# Fitting a nanobody to a helical face of TrbH

This site on TrbH, a conjugal transfer protein from Legionella, mixes charged and greasy side chains on a helical surface. A binder must cover the hydrocarbon while giving nearby glutamates and lysines either polar partners or access to water.

Target sequence: MMKNLVLVLMLLSLSACTSMRYGNVSQMSEKSTEFIVKESLIRLVSLYPPAKTKLAIVRPRDNFGLKLIKALRQSGYSVSEGSNAKGAINFFYVMDAPIQNKLYRVTLYLGSKTLTRAYSIKKGTLRPLGLWTRQE

Starting nanobody (VHH): QVQLVESGGGLVQPGGSLRLSCVDSRSISNYFLMNWYRQAPGKERELVAALFSDGTTNYADSVKGRFTISRDNAKNTVYLQMRDLKPEDTAVYYCNLLESGSFKPTPWGQGTQVTVSS

A model of the two together, with the target as the first chain:
């Protein structure tokens, strides 16, 4: 019993130490970045009430992630910068451009759930290519 | 540097209406997000309404259909129109702003008290 619990806790802490991968689209404009931050925030607020939701995220190094954390805090989320904070949902994201300068994609990971949306660029403005997709 | 001043609170009976104002003393027009929050005694501060720079809005479920956030660009003022007020709406209401570009949040103001009681 005790040995199995310690082993499980060790495995959980090792999983918490696994590196997280964030996409970084360095060529994305400030306007496009802020649009996708807005898109992400509206989706998150609709599913996760800010006052009742704690998020844990590894400190992002990119412009999108830094802006997203500020916007989440502005909206009332408790956001800790560290893995496996007690009572928090592990939060990750990937921002990438599957087709350079034509197609952008954001994927939000909340524990085991994922939320994804793609965007096209038209005249320097991002436009959604469909609804958010959700996977459990 | 941006400072927001909340006003328009008061004592009102259930079913009544109030309009809160949030004035940007520095006339900043380039914002990303402006929010109304409220905090009742002994409770955590909660988001009530959000207004993005493109006019998109979002509301807490408890206030949908009763509260409306809007902006008067000429006056640099954001309003929270509250209708059909309930005792559960009693709180100090705060606005906050996140600037576009810098994403620098404004400091919390003193807020404006709304009290709904008979």
């Amino acid at each position: 019993m005790m040995k199995n619990l310690v082993l499980v806790l060790m495995l959980l802490s090792l999983s918490a130490c696994t590196s997280m991968r964030y996409g970084n689209v360095s060529q994305m404009s400030e306007k496009s970045t802020e649009f996708i931050v807005k898109e992400s925030l509206i989706r998150l607020v609709s599913l996760y009430p800010p006052a009742k939701t704690k998020l844990a995220i590894v400190r992002p190094r990119d412009n999108f992630g830094l802006k997203l954390i500020k916007a989440l805090r502005q909206s009332g989320y408790s956001v800790s910068e560290g893995s496996n904070a007690k009572g928090a949902i592990n939060f990750f994201y990937v921002m990438d451009a599957p087709i350079q300068n034509k197609l952008y994609r954001v994927t939000l990971y909340l524990g085991s759930k994922t939320l994804t949306r793609a965007y096209s660029i038209k005249k320097g403005t991002l436009r959604p290519l469909g609804l958010w997709t959700r996977q459990e | 540097q941006v400072q927001l001043v909340e006003s328009g609170g008061g004592l009102v009976q259930p079913g009544g209406s109030l309009r809160l104002s949030c004035v940007d003393s520095r006339s900043i027009s380039n914002y990303f997000l402006m929010n109304w929050y409220r905090q009742a005694p002994g409770k955590e501060r909660e988001l009530v309404a959000a207004l993005f720079s493109d006019g998109t809005t979002n509301y807490a479920d408890s206030v949908k259909g009763r509260f409306t956030i809007s902006r008067d660009n000429a006056k640099n003022t954001v309003y929270l129109q509250m209708r059909d007020l309930k005792p559960e709406d009693t709180a100090v209401y705060y606005c906050n702003l996140l600037e576009s570009g810098s994403f620098k949040p404004t400091p919390w103001g003193q807020g404006t008290q709304v009290t709904v009681s008979s």

All structures and binding effects here come from computation, not measurement. Numbering runs sequentially along each chain and follows no antibody scheme.

At the start, the binder's F32, F52 and F103, one from each CDR loop, lie against target V37, L41, I42 and neighbouring charged residues. Binder D54 forms a salt bridge with target K38, while binder N35, Y37 and N96 hydrogen-bond to target Q74. Each variant is compared with the working design, the best so far, initially this starting sequence.

## L98->Y/G101->Y

Predicted binding with L98->Y/G101->Y worsens sharply. In the binder's CDR3, L98 rests on target A71 and Q74, and the G101 backbone hydrogen-bonds to target E34 and K67. The variant has no reliable pose. Two added rings may crowd the loop, though either could be responsible.

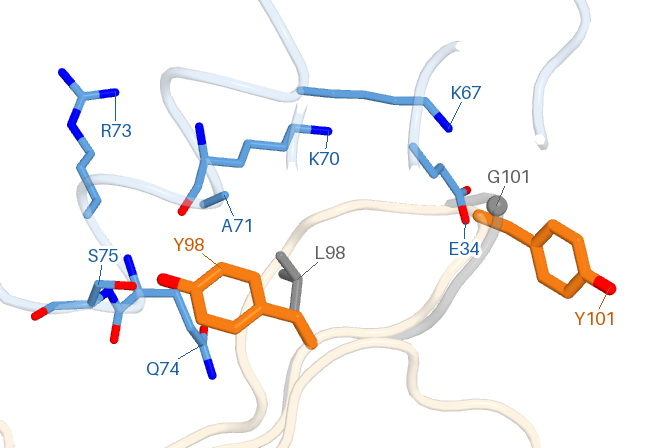
L98->Y/G101->Y is overlaid on the earlier pose, with old side chains gray, new ones orange, and target residues including E34, K67, A71 and Q74 blue. These views use one predicted model apiece and draw its polar contacts as dashes; the text follows the consensus of the predictions, so the two can differ.

## F32->Y/S102->Y

Under F32->Y/S102->Y, the interface is expected to become much weaker. Binder F32, in CDR1, covers target E34, V37 and K38, whereas binder S102 only grazes target K70. With no dependable placement afterwards, the cause is uncertain, but burying a tyrosine hydroxyl without a partner could be costly.

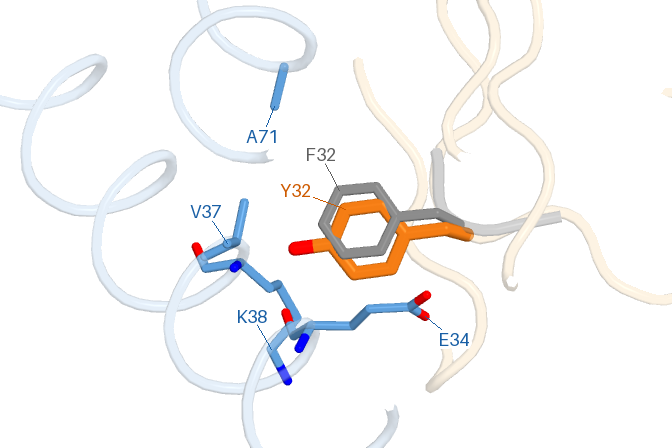
F32->Y is laid onto the earlier pose beside target E34, V37 and K38.

## D54->E/L97->H

Bearing D54->E/L97->H, the nanobody is predicted to bind far less strongly. Binder D54, in CDR2, pairs with target K38, and binder L97 brushes target Q74. Glutamate keeps the charge but reaches one carbon farther, while histidine adds polarity. Either might disturb the fit; the new pose is too uncertain to tell.

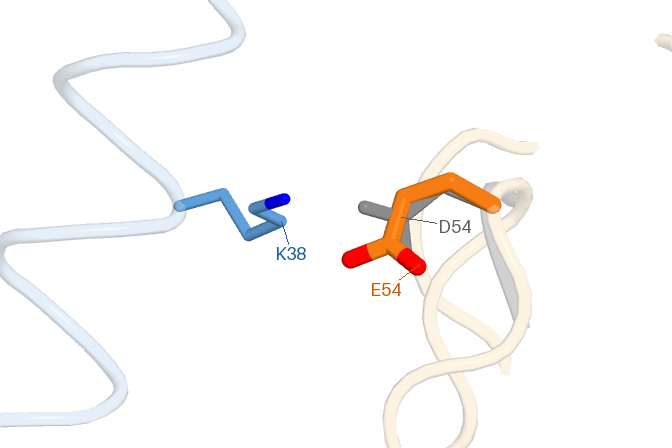
D54->E is superimposed on the earlier pose next to target K38.

## F52->Y/S102->D

Variant F52->Y/S102->D is modelled as strongly affinity-lowering. Binder F52, in CDR2, lies against target K38, L41 and I42, a largely nonpolar patch that may tolerate a hydroxyl poorly. Aspartate at binder position 102 could in principle attract target K70, but no trustworthy pose emerges to support that pairing.

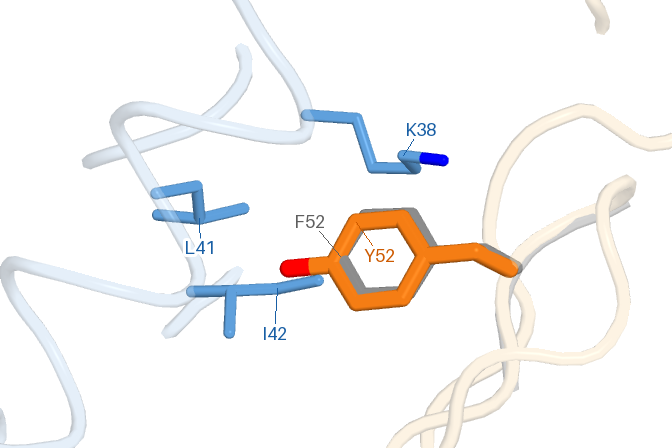
F52->Y is placed on the earlier pose among target K38, L41 and I42.

## S100->N/G101->L

Computed binding with S100->N/G101->L deteriorates greatly. Both original binder residues hydrogen-bond to target E34, and G101 also reaches target K67. The new contacts cannot be assigned with confidence. Glycine permits backbone angles that other residues resist, so leucine may distort the loop, although asparagine could contribute too.

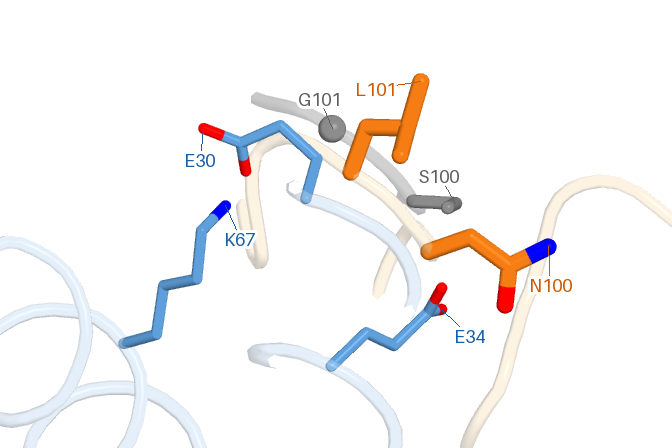
S100->N/G101->L is shown with target E30, E34 and K67.

## F32->Y/K104->R

Under F32->Y/K104->R, the modelled interface becomes far weaker. Binder K104 has no lasting target contact, and arginine preserves its charge. Suspicion therefore falls on the binder's F32 ring over target V37, but this is an inference: the variant lacks a settled pose, and F32->Y again comes with a companion.

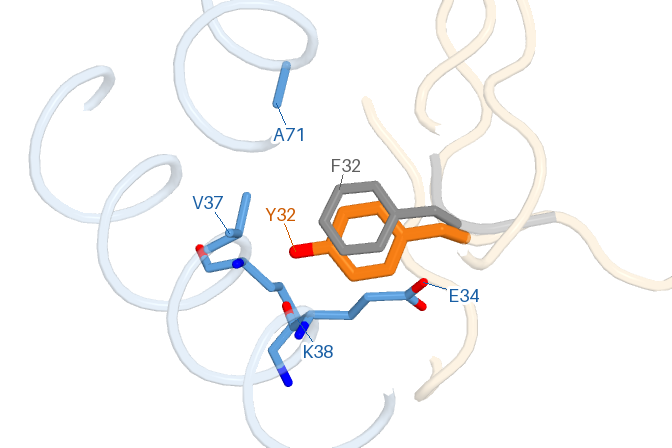
F32->Y is overlaid on the earlier pose near target E34, V37, K38 and A71.

## F52->Y/L97->M

Bearing F52->Y/L97->M, the binder is expected to hold the target much less tightly. Methionine keeps binder position 97 hydrophobic at the fringe of target Q74, while tyrosine again brings a hydroxyl to the ring covering target L41 and I42. No convincing pose results. Both F52->Y variants fit a preference for phenylalanine without proving it.

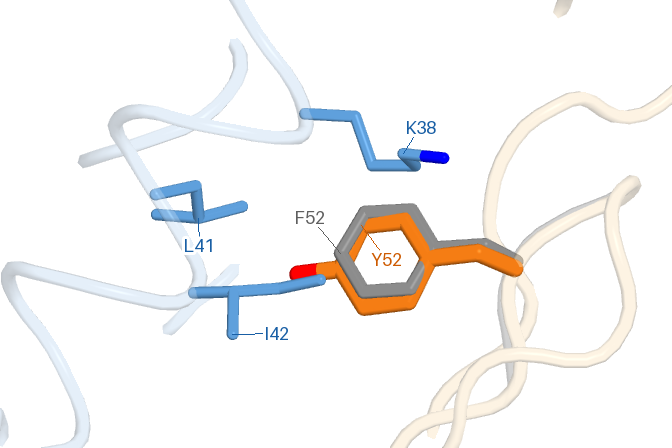
F52->Y is set onto the earlier pose against target K38, L41 and I42.

## D54->Y/F103->L

Variant D54->Y/F103->L is predicted to lower affinity substantially. Tyrosine removes the binder's negative charge opposite target K38. Leucine offers less surface than binder F103, which spans target E34, V37, K67 and K70. Lost charge pairing and poorer packing are both plausible, though the new arrangement is unresolved.

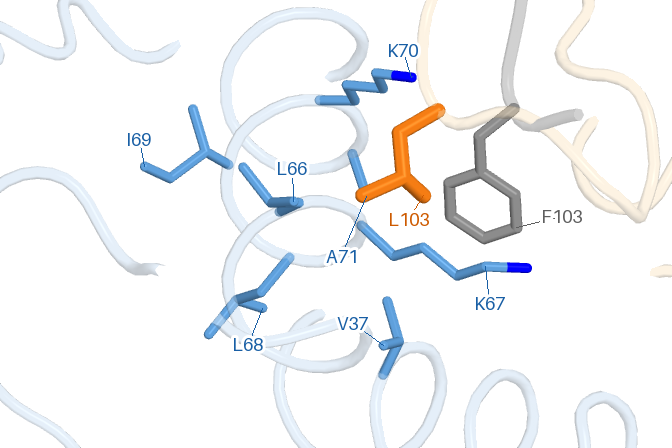
F103->L is laid onto the earlier pose, with target residues including V37, K67 and K70.

## N35->Y/S100->Y

Modelled binding with N35->Y/S100->Y falls steeply. Binder N35 hydrogen-bonds to the backbone of target Q74, and binder S100 to target E34. Rigid aromatic rings may be unable to reproduce those short polar links, and the variant cannot be positioned reliably. The starting sequence remains the working design.

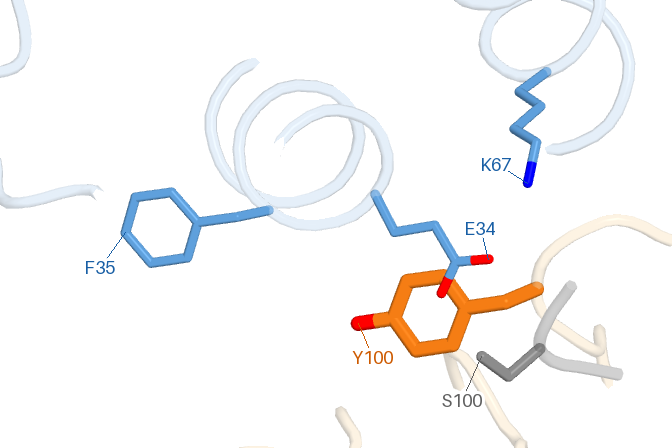
S100->Y is superimposed on the earlier pose beside target E34, F35 and K67.

## S100->R/S102->N

Under S100->R/S102->N, the interface is predicted to become stronger. Binder R100 replaces serine's hydrogen bond to target E34 with a salt bridge, plausibly because its flexible chain can bring a positive charge to the carboxylate. Binder N102 makes a backbone hydrogen bond to target K70, which serine hardly reached. A backbone bond suggests a shift in the loop more than a specific need for an amide.

Elsewhere, binder N35 gains a hydrogen bond to target Q74, and binder N96 now bonds to that residue through its own backbone. Binder T56 leaves target I42, and binder G101 loses its bond to target E34. Both replacements enter the working design and share the credit.

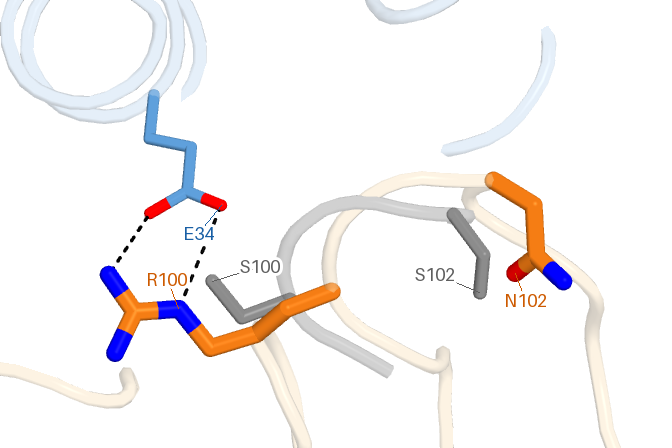
S100->R/S102->N is shown with target E34.

## S53->G/N58->Q

Bearing S53->G/N58->Q, the nanobody is computed to bind more strongly. In the binder's CDR2, N58 only skims target I42 and V45. Glutamine, one carbon longer, packs against both and hydrogen-bonds to the I42 backbone. Binder position 53 gives up a marginal contact with target E34.

Binder G101 recovers its bond to target E34. Around target Q74, binder N35 bonds to the backbone again, while binder L33 loses its packing and N96 its backbone bond. Glutamine's reach is an appealing explanation, but glycine may also help the loop settle. Both replacements are carried forward.

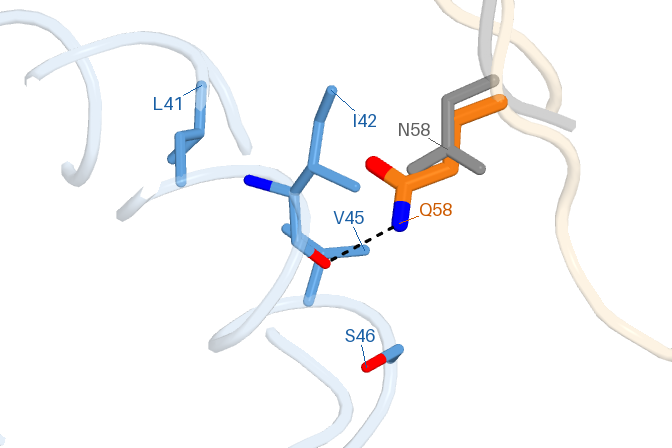
N58->Q is shown beside target L41, I42, V45 and S46.

## Q58->N/R100->S

Variant Q58->N/R100->S is modelled as affinity-lowering. Binder N58 retains only a faint touch on target V45, and binder S100 trades packing and a salt bridge with target E34 for a hydrogen bond. Because the binder keeps G53 and N102, this reversal supports the longer side chains as a pair, without separating their contributions. The working design keeps Q58 and R100.

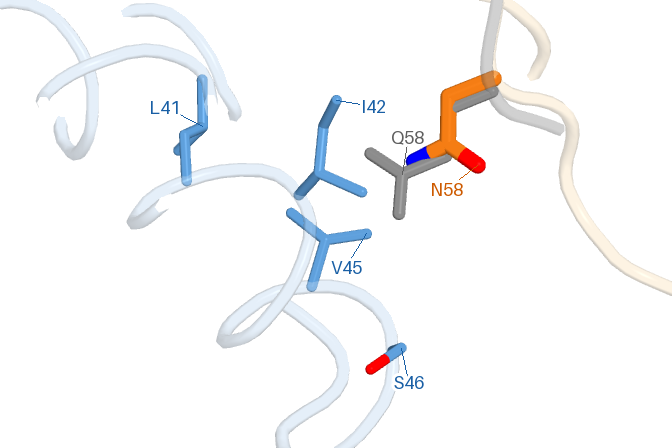
Q58->N is shown with target L41, I42, V45 and S46.

## F32->L/G101->P

Predicted binding with F32->L/G101->P worsens severely. Leucine shrinks the binder's cover over target E34, V37 and K38. Proline restricts the backbone and lacks an amide hydrogen, which may disrupt the bonds from binder G101 to target E34 and K67. No credible pose is available to check either idea.

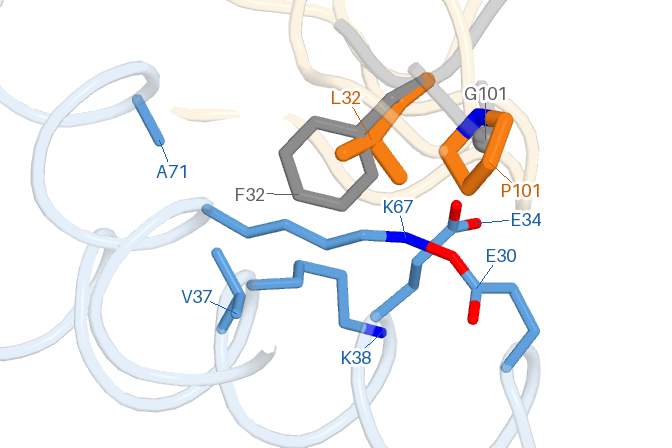
F32->L/G101->P is overlaid on the earlier pose, with target residues including E34, V37, K38 and K67.

## F32->P/Q58->N

Under F32->P/Q58->N, the computed interface becomes much weaker. Proline removes the binder's aromatic ring over target V37 and may reshape CDR1, while asparagine shortens the reach to target I42. The placement becomes uncertain. Since earlier designs dock with N58, proline is the likelier cause.

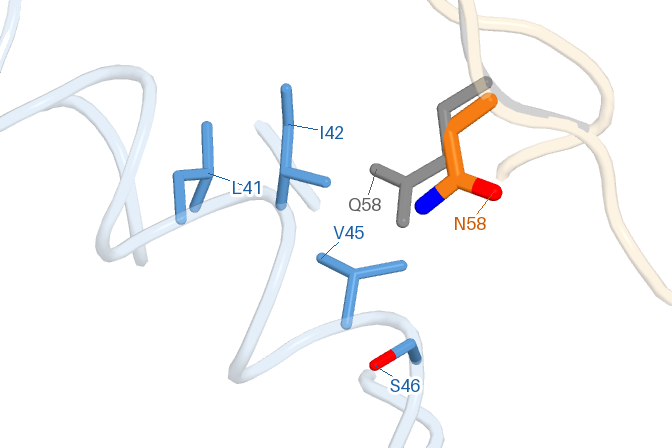
Q58->N is placed on the earlier pose near target L41, I42, V45 and S46.

## R100->F/G101->D

Bearing R100->F/G101->D, the binder is predicted to attach far more weakly. Phenylalanine cannot keep the salt bridge to target E34, and aspartate replaces a flexible glycine with a negative charge near that same glutamate. Repulsion or loop strain could follow, but the new contacts are undetermined. The working design stands.

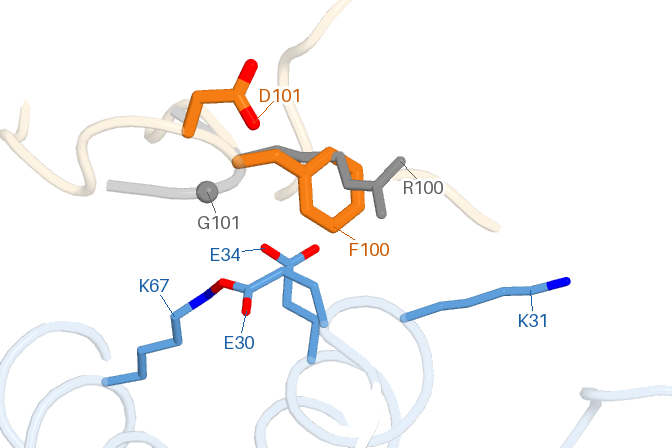
R100->F/G101->D is laid onto the earlier pose beside target E30, K31, E34 and K67.

## What this target wants from a binder

The best design overall carries S53->G/N58->Q/S100->R/S102->N. Its predicted binding is far better than that of the start, and its interface is modelled with confidence.

Final sequence: QVQLVESGGGLVQPGGSLRLSCVDSRSISNYFLMNWYRQAPGKERELVAALFGDGTTQYADSVKGRFTISRDNAKNTVYLQMRDLKPEDTAVYYCNLLERGNFKPTPWGQGTQVTVSS

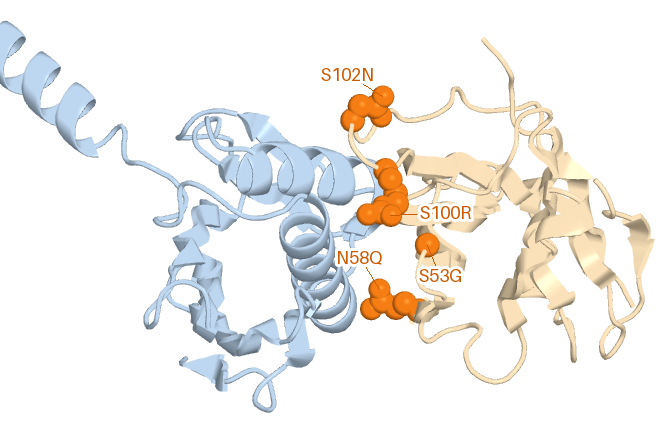
The whole final complex shows the target in pale blue and the binder in pale orange, with side chains that differ from the start as orange spheres.

The predictions favor keeping phenylalanines at binder positions 32, 52 and 103, over target V37, L41, I42 and the adjoining charged side chains. They also favor complementary charges, with binder D54 facing target K38 and binder R100 facing target E34. A long amide at binder position 58 reaches target I42 and V45, while binder N35, Y37 and L98 hold target Q74. In CDR3, G101 and N102 present their backbones to target E34, K67 and K70.

The changes to avoid appear to be adding hydroxyls at binder positions 32 and 52, shrinking the contact rings, removing the paired charges, and giving binder position 101 a side chain. Each warning is inferred from paired replacements. Overall, the predictions favor an intact aromatic core, with longer, flexible polar side chains reaching partners around it.